The target is a Sel1 repeat family protein from Plectus sambesii: MYGMGKGVPQSDEEAVKWSRKAAEQGYAEAQFIMGMMYQEGKGVPQSDEEAVKWYKKAAGQGLAEAQANLGVMYQNGQGVPRSDEEAVKWYKKAAGQGLAEAQAYLALINMEKPGDQ

The starting antibody Fv, numbered sequentially along each chain, is: VH: QVHLVQSGSELKKPGASVKVSCKASGYSITNMLFKWVRQAPGQGLEWMGWIYLKYSLLAYAQGFTGRFVFSLDTSVDTAFLEISSLKTEDTGIYYCATSYRVSDSSSGYSYKSVEVWGRGTLVTVSS VL: QSVLTQPPSASGTPGQSVNISCSGSSSIIRSLRIYWYQQLPGTAPKLLIYRDGERPSGVPDRFSGSKSDTSASLAISGLRSEDEADYYCATIEYFRLRELFGGGTKLTVL

Structure prediction before any mutation:
Amino acid sequence: MYGMGKGVPQSDEEAVKWSRKAAEQGYAEAQFIMGMMYQEGKGVPQSDEEAVKWYKKAAGQGLAEAQANLGVMYQNGQGVPRSDEEAVKWYKKAAGQGLAEAQAYLALINMEKPGDQ
Amino acid sequence: QVHLVQSGSELKKPGASVKVSCKASGYSITNMLFKWVRQAPGQGLEWMGWIYLKYSLLAYAQGFTGRFVFSLDTSVDTAFLEISSLKTEDTGIYYCATSYRVSDSSSGYSYKSVEVWGRGTLVTVSS
Amino acid sequence: QSVLTQPPSASGTPGQSVNISCSGSSSIIRSLRIYWYQQLPGTAPKLLIYRDGERPSGVPDRFSGSKSDTSASLAISGLRSEDEADYYCATIEYFRLRELFGGGTKLTVL
């Protein structure tokens, strides 16, 4: 994932530099990109904790994609302690904005515990 | 409890189509997560995808994004798998399975998930 | 190759214990919840273990699940002839919206 429509980056490391500048200025989409780059270890050393930090910033600004990814991080215990309750909270915010993948995540998490009653 | 009744075995030639049905009894399919699973002869289980009306979920596994179509008919509480342009490698048993929520009888306010499988539909494709 | 790797076969005698492994990356095994299915000969699969080690009602406690960083294990104690079946581990990858099955392990009870 590369820069915000300015020159073509030469590498993942260059894309991270451009995205970080925008993310530090508060642009939610750049913060979301930083989260994904840390989660995948693209242009930066892989870190779930750093990914969550950036996703929280973008999600706090209302970016639905970041809210959904933050929910998955809670569901998996990646960079944060595992919490289905937090995951569902964030999935609902993203789904309330019409994000189809968040609706899918809600569907799946609600069906994970087969019962016997 | 929900029971899933699948349609009977099918013998087809390459190039034909088949539509496998999976009828749910005892619950509305609007709030059921359906999945389809293929098992080729002597092979393991292969997830084909999910369909879940309430949450608008329609997902196909890689390799099942072309000739395979899932659908639901709420008027007869039935899930369908249609396979077009059949190939001999499509031979296998096709399972439907569902997860659904039921109310907890002790409180009336909580839900539990239940998973149920159909018995499978054998589709044989040979020339 | 399957993302979840199982040995193709396992065997034991009645009364013994057997373990069936399910290997994968730590991003799969450590992070995601592991399910186990039993498929008796000629029948549909049945959910045996969910959420790494929980049992649905009707599954005896001689079936148990556990996992480490890169491997999950289904343990069957007090082995019985009716346990002869194929066993599959499975998981759900939320980011990729897919379900994964292991290749399966055929358990023979001698």
């Amino acid at each position: 994932m590369y820069g915000m429509g300015k020159g073509v980056p030469q590498s993942d490391e260059e894309a991270v530099k451009w995205s970080r500048k925008a993310a530090e200025q508060g642009y939610a989409e750049a913060q979301f990109i930083m989260g994904m780059m840390y989660q995948e270890g693209k242009g930066v050393p892989q870190s779930d904790e750093e990914a969550v930090k950036w996703y929280k910033k973008a999600a706090g600004q209302g970016l639905a994609e970041a809210q959904a990814n933050l929910g998955v991080m809670y569901q998996n215990g990646q960079g944060v302690p595992r919490s289905d309750e937090e995951a569902v909270k964030w999935y609902k915010k993203a789904a309330g904005q019409g994000l189809a993948e968040a609706q899918a995540y809600l569907a799946l998490i609600n069906m994970e515990k087969p019962g016997d009653q | 409890q929900v029971h899933l009744v699948q349609s009977g075995s099918e013998l087809k030639k390459p190039g034909a189509s088949v539509k496998v049905s999976c009828k749910a009894s005892g619950y509305s399919i609007t709030n059921m997560l359906f999945k389809w699973v293929r098992q080729a002869p002597g092979q393991g289980l292969e997830w084909m995808g999910w369909i879940y009306l309430k949450y608008s979920l329609l997902a196909y596994a890689q390799g099942f994004t072309g000739r395979f179509v899932f659908s639901l008919d709420t008027s007869v509480d039935t899930a369908f798998l249609e396979i077009s342009s059949l190939k001999t490698e499509d031979t296998g048993i096709y399972y439907c399975a569902t997860s659904y929520r039921v109310s907890d009888s002790s409180s009336g306010y909580s839900y539990k998930s239940v998973e149920v499988w159909g018995r499978g539909t054998l589709v044989t494709v040979s020339s | 190759q399957s993302v979840l790797t199982q040995p193709p076969s396992a065997s034991g005698t009645p009364g013994q214990s057997v373990n069936i492994s399910c290997s994968g990356s730590s991003s799969i095994i450590r992070s995601l919840r592991i399910y186990w299915y039993q498929q008796l000969p000629g029948t549909a699969p049945k959910l045996l273990i969910y959420r790494d080690g929980e049992r649905p009602s009707g599954v005896p406690d001689r079936f148990s699940g556990s996992k480490s960083d890169t491997s999950a294990s289904l343990a069957i104690s007090g082995l019985r002839s009716e346990d002869e079946a194929d066993y599959y581990c499975a998981t759900i990858e939320y980011f990729r919206l897919r379900e994964l099955f292991g290749g399966g392990t055929k358990l023979t009870v001698l």

All structures and outcomes here come from computation, and no affinity has been measured.

The first variant, heavy-chain L33M with light-chain Y50I/S57L, is predicted to impair binding relative to the starting design, which remains the baseline. In CDR-H1, M33 keeps the target's M111 and adds L108. Light-chain framework I50 still meets target K113 but lacks the hydroxyl that hydrogen-bonded to the P114 backbone. Light-chain position 57 stays off the interface, and heavy-chain L57 loses target A104. The lost hydrogen bond may matter, but no replacement is isolated.

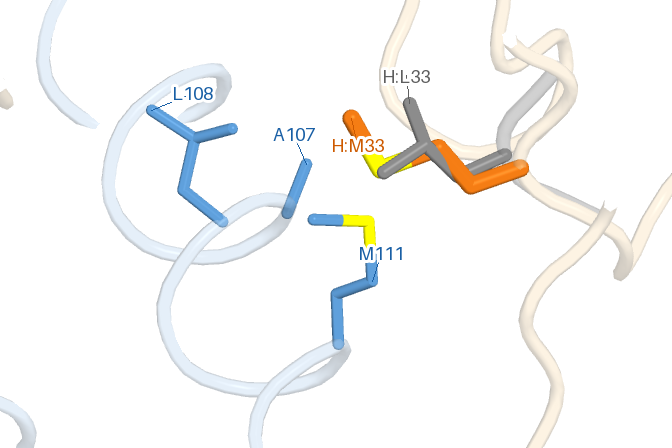
Heavy-chain L33M near target A107, L108 and M111, with the old side chain gray, the new one orange and target residues blue. These views use one predicted model apiece and draw its polar contacts as dashes; the text follows the consensus of the predictions, so the two can differ.

Light-chain F95N, in CDR-L3, is predicted to impair binding severely. The phenylalanine lies against the target's Q39, N69, V72 and M73, whereas asparagine leaves the complex without a reliable placement. A small polar amide probably cannot cover this partly hydrophobic surface.

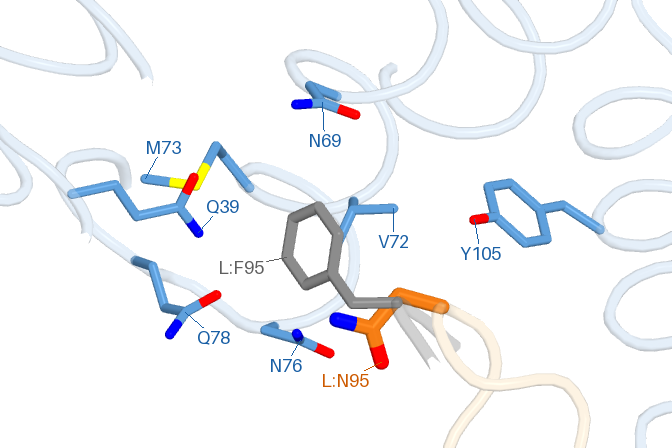
Light-chain F95N near target Q39, N69, V72 and M73.

Next door, light-chain Y94M is predicted to improve binding and becomes the baseline. Methionine retains the tyrosine's contacts with target V72, Q75, Y105 and L108, while giving up E112 and the hydrogen bonds to Q75, E112 and the I109 backbone. A flexible nonpolar side chain may fit between these helical residues well enough to outweigh the polar losses.

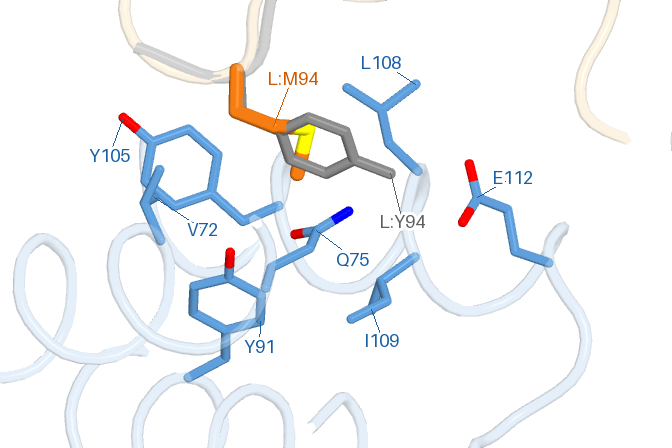
Light-chain Y94M among target V72, Q75, Y105, L108 and E112.

With heavy-chain Y55M, in CDR-H2, predicted binding is impaired. Both side chains touch the target's L106 and A107, but only tyrosine hydrogen-bonds to N110, a bond present in the new baseline. Here the hydroxyl seems worth keeping.

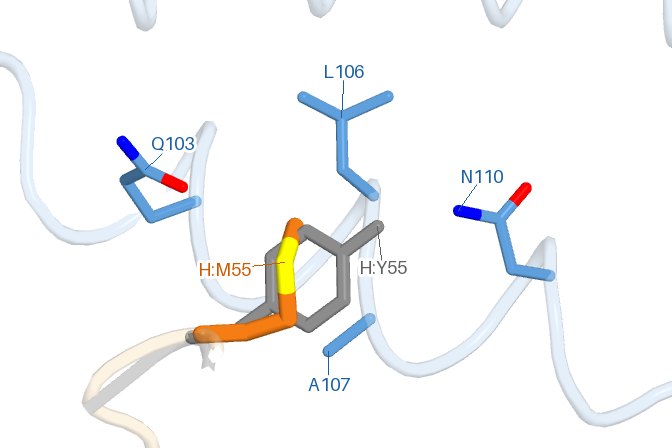
Heavy-chain Y55M beside target L106, A107 and N110.

Heavy-chain Y55W/S110T/Y111D is also predicted to impair binding. Tryptophan keeps target L106 and A107 and reaches Q103, but the N110 bond disappears, and heavy-chain Y52 loses target M111. The CDR-H3 positions 110 and 111 make marginal contact at most, before or after. The result fits a preference for tyrosine at 55 without isolating it.

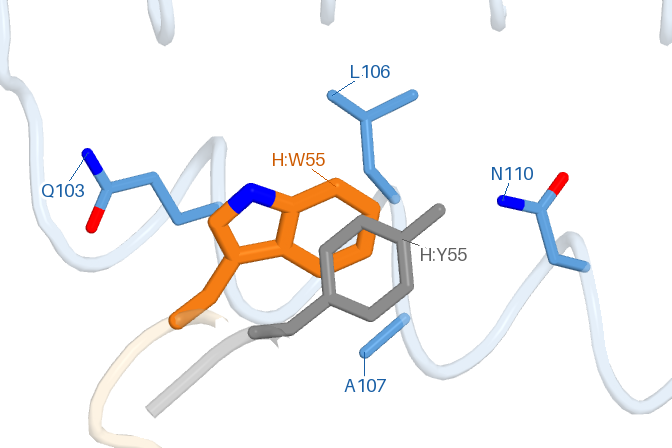
Heavy-chain Y55W beside target Q103, L106, A107 and N110.

Light-chain S31Y, in CDR-L1, brings a predicted improvement in binding and is carried forward. Serine touches target Q78 and makes a backbone hydrogen bond to R82. Tyrosine preserves both and extends across N76 and G77, suggesting that a broad ring suits the place where this target helix turns into a loop.

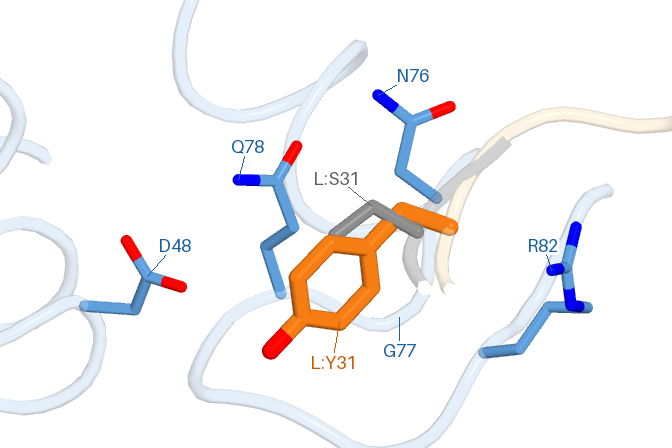
Light-chain S31Y near target N76, G77, Q78 and R82.

The model predicts that heavy-chain L33I impairs binding. Like methionine earlier, isoleucine keeps target M111 and adds L108, and heavy-chain Y111 now meets target G115. These gains do not explain the decline, though leucine's shape may simply fit better.

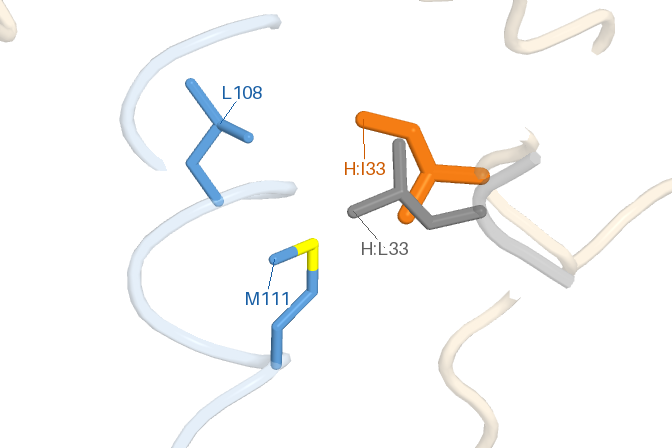
Heavy-chain L33I next to target L108 and M111.

Heavy-chain W50L, in CDR-H2, causes a large predicted impairment of binding. Tryptophan rests against the target's L108, and with leucine no dependable arrangement of the complex emerges. Hydrophobicity alone seems insufficient, and the indole's size may also support the neighboring binder loops.

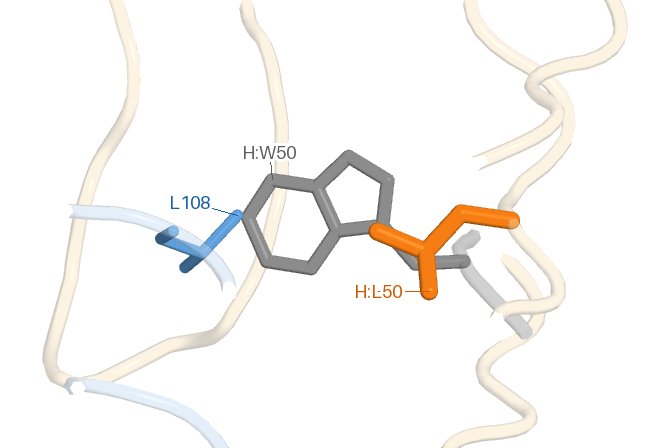
Heavy-chain W50L opposite target L108.

For heavy-chain Y52W, also in CDR-H2, predicted binding is strongly impaired. Either ring contacts target A107 and M111, so the contacts offer no explanation. The bulkier indole may be hard to accommodate against the helix end.

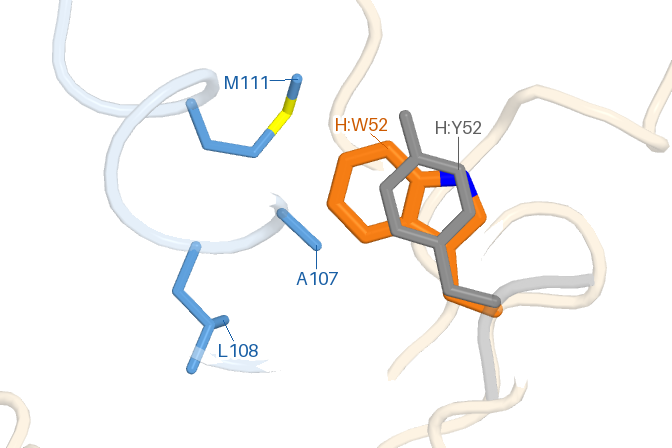
Heavy-chain Y52W near target A107, L108 and M111.

Light-chain F95I is predicted to impair binding. Isoleucine loses target Q39 and M73 and only grazes N69, V72 and Y105, while light-chain M94 also loses target V72. It does less harm than asparagine did, but apparently lacks the ring's reach and flat face.

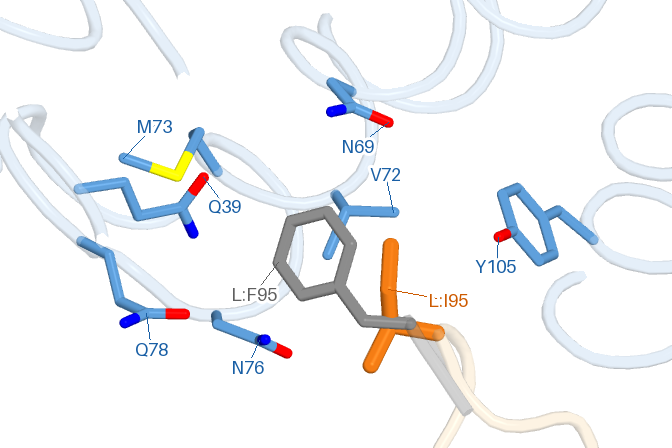
Light-chain F95I near target Q39, N69, V72, M73 and Y105.

Combining heavy-chain Y100W/S113R with light-chain I92R impairs predicted binding. In CDR-H3, W100 trades a faint contact with target M111 for K113 and P114, while R113 loses the serine's contact and backbone hydrogen bond with target M111. In CDR-L3, R92 hydrogen-bonds to the backbone of target L108, which isoleucine only brushed.

The binder also moves. CDR-H1 gains contacts with target L108, E112 and P114, but heavy-chain Y55 loses its bond to target N110 and light-chain R33 its salt bridge to target E112. The cost cannot be assigned to one replacement.

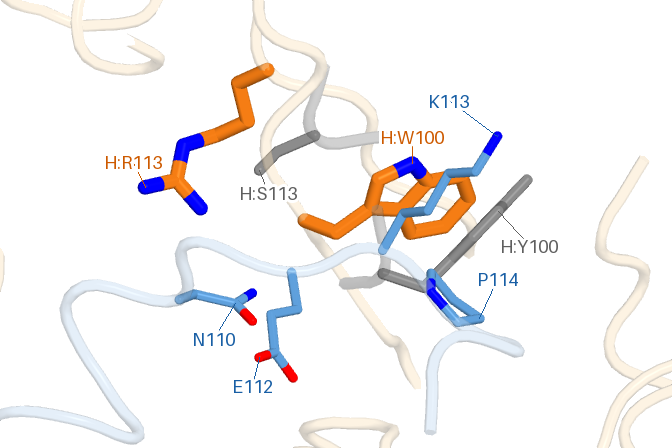
Heavy-chain S113R and Y100W near target N110, E112, K113 and P114, with the old binder overlaid on the new pose.

Predicted binding is impaired by light-chain L32K, in CDR-L1. Both residues only skim target N76, so the effect may be indirect. Although light-chain Y35 gains target E112, light-chain M94 loses a backbone hydrogen bond to target Y105, light-chain F95 loses target M73, and heavy-chain L57 loses target A104. Leucine perhaps helps hold the loops in position.

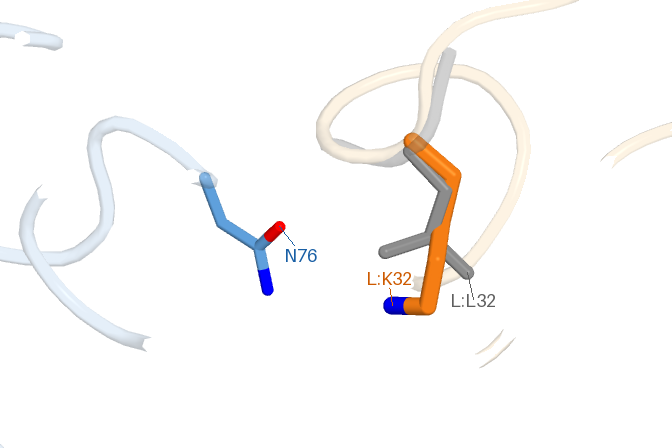
Light-chain L32K beside target N76.

Heavy-chain W50L/Y55D/S113R is predicted to impair binding greatly. L50 no longer reaches target L108, D55 exchanges target L106, A107 and N110 for a hydrogen bond to Q103, and R113 contacts target N110 instead of M111. The binder shifts, and light-chain R33 and Y35 lose their bonds to target E112. W50L was very damaging alone and could account for much of this.

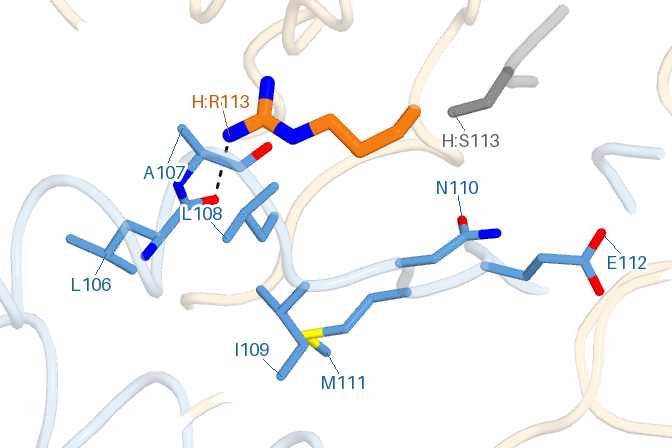
Heavy-chain S113R near target L106 through E112.

Heavy-chain Y109S, in CDR-H3, leaves predicted binding essentially unchanged and is not kept. Serine gives up the tyrosine's contacts with target P114 and G115, but the binder repositions so that heavy-chain V2 and Y27 meet that proline and heavy-chain S28 bonds to the glycine, backbone to backbone. Heavy-chain S113 loses target M111, and light-chain R33 loses target E112. This stretch of the target seems able to accept alternative partners.

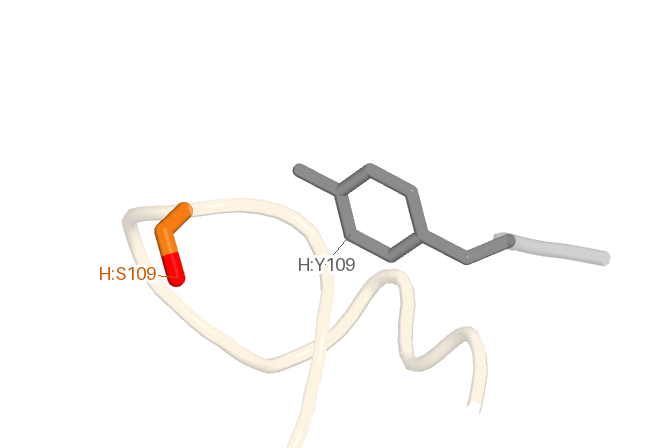
Heavy-chain Y109S, with the old binder overlaid on the new pose and no target residue close enough to draw.

Heavy-chain Y52N/S113N with light-chain R96K is predicted to improve binding, and the baseline takes on all three. N52 keeps target A107 but releases M111, N113 loses the hydrogen bond to the target's M111 backbone, and CDR-L3 position 96 has no lasting contact either way.

In the shifted complex, heavy-chain V2, Y27 and M32 gather around target P114, while heavy-chain L33 and S99 leave target M111 and light-chain R33 loses target E112. A smaller residue at 52 may ease this rearrangement, consistent with tryptophan's poor showing, but no replacement can be credited individually.

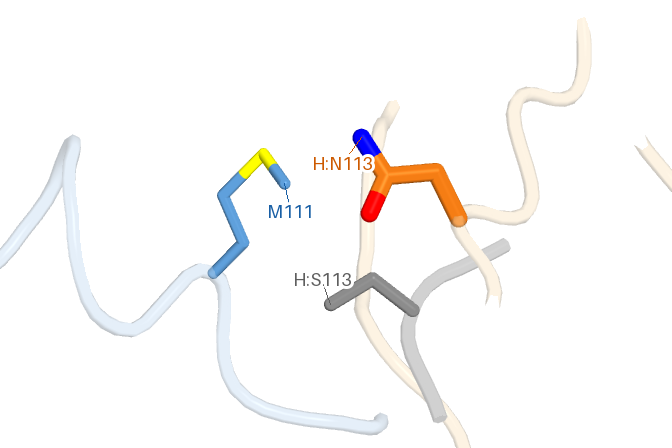
Heavy-chain S113N near target M111, with the old binder overlaid on the new pose.

A large impairment of binding is predicted for heavy-chain Y100G with light-chain F95L/L97A. Glycine abandons target K113 and P114. L95 touches target V72 and Y105 but loses Q39, N69 and M73, and A97, also in CDR-L3, falls short of target A104 and Y105. The binder moves again, restoring light-chain bonds to target E112 while heavy-chain V2, Y27 and M32 leave target P114. The combined loss of side-chain bulk is a plausible cause.

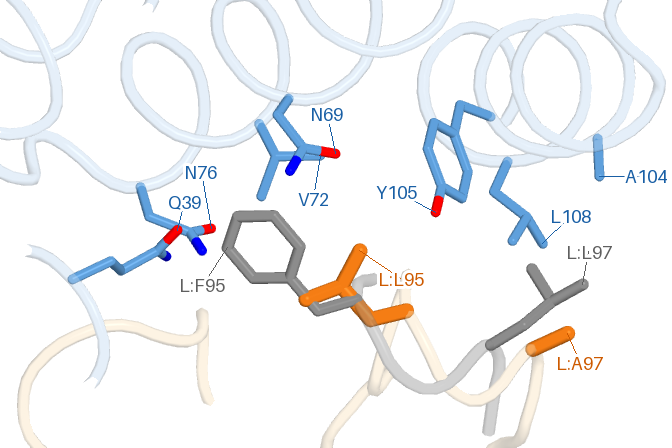
Light-chain F95L and L97A near target Q39, N69, V72, A104 and Y105.

Light-chain L97G alone is predicted to impair binding. Glycine removes the leucine's contacts with target A104 and Y105 and may loosen the loop. An unfavorable approach between light-chain K67 and target R82 also disappears, evidently without compensating.

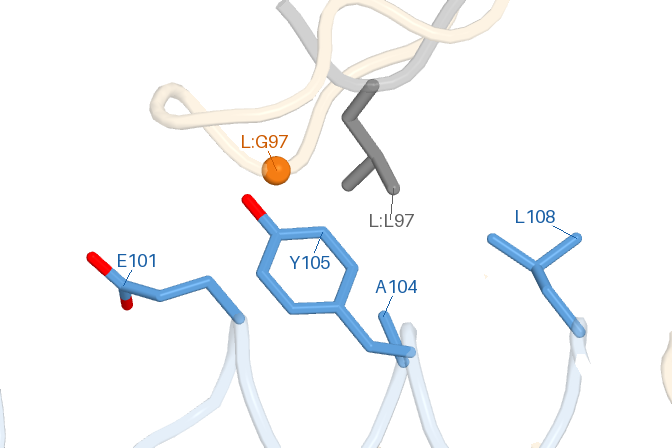
Light-chain L97G near target A104, Y105 and L108.

The best design carries heavy-chain Y52N/S113N and light-chain S31Y/Y94M/R96K. It has a confidently modelled interface and is predicted to bind far better than the starting design: VH: QVHLVQSGSELKKPGASVKVSCKASGYSITNMLFKWVRQAPGQGLEWMGWINLKYSLLAYAQGFTGRFVFSLDTSVDTAFLEISSLKTEDTGIYYCATSYRVSDSSSGYSYKNVEVWGRGTLVTVSS VL: QSVLTQPPSASGTPGQSVNISCSGSSSIIRYLRIYWYQQLPGTAPKLLIYRDGERPSGVPDRFSGSKSDTSASLAISGLRSEDEADYYCATIEMFKLRELFGGGTKLTVL

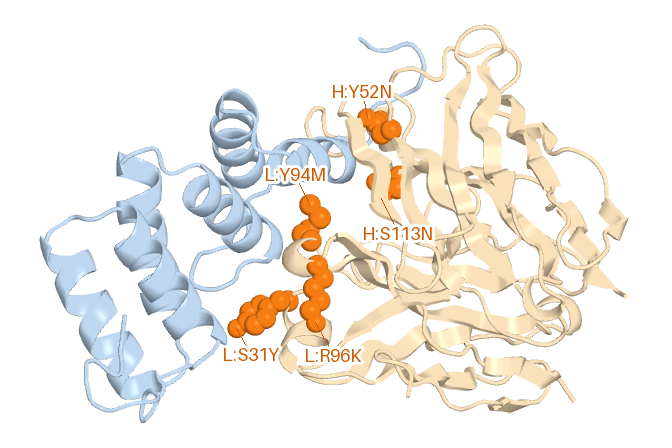
The final complex, with the target pale blue, the binder pale orange and side chains that differ from the start shown as orange spheres.

The predictions favor close, largely nonpolar coverage of the target's helices. In the light chain, that means an aromatic F95 against target Q39, N69, V72 and M73, a flexible M94 among target V72, Q75, Y91, Y105 and L108, and L97 over target A104 and Y105. A ring at light-chain 31 covers target N76 through Q78. In the heavy chain, they favor the large W50 and the original L33 at target L108, and Y55 against target L106 and A107, with its hydroxyl available to N110. The compact heavy-chain N52 suits target A107, although it was tested only in combination.

The target's M111 through P114 accept more varied arrangements. In the final model, heavy-chain V2, Y27, M32 and Y100 surround target P114, and heavy-chain R101 holds the target's M111 backbone. Salt bridges join heavy-chain K54 to target E112 and light-chain R33 to target D84, though neither binder residue was varied.

The predictions argue against shrinking heavy-chain W50 or light-chain F95 and L97, enlarging heavy-chain 52, removing the hydroxyl at heavy-chain 55, or putting lysine at light-chain 32. Extra contacts or hydrogen bonds alone do not reliably improve predicted binding to this target, where the fit of each side chain appears to matter more.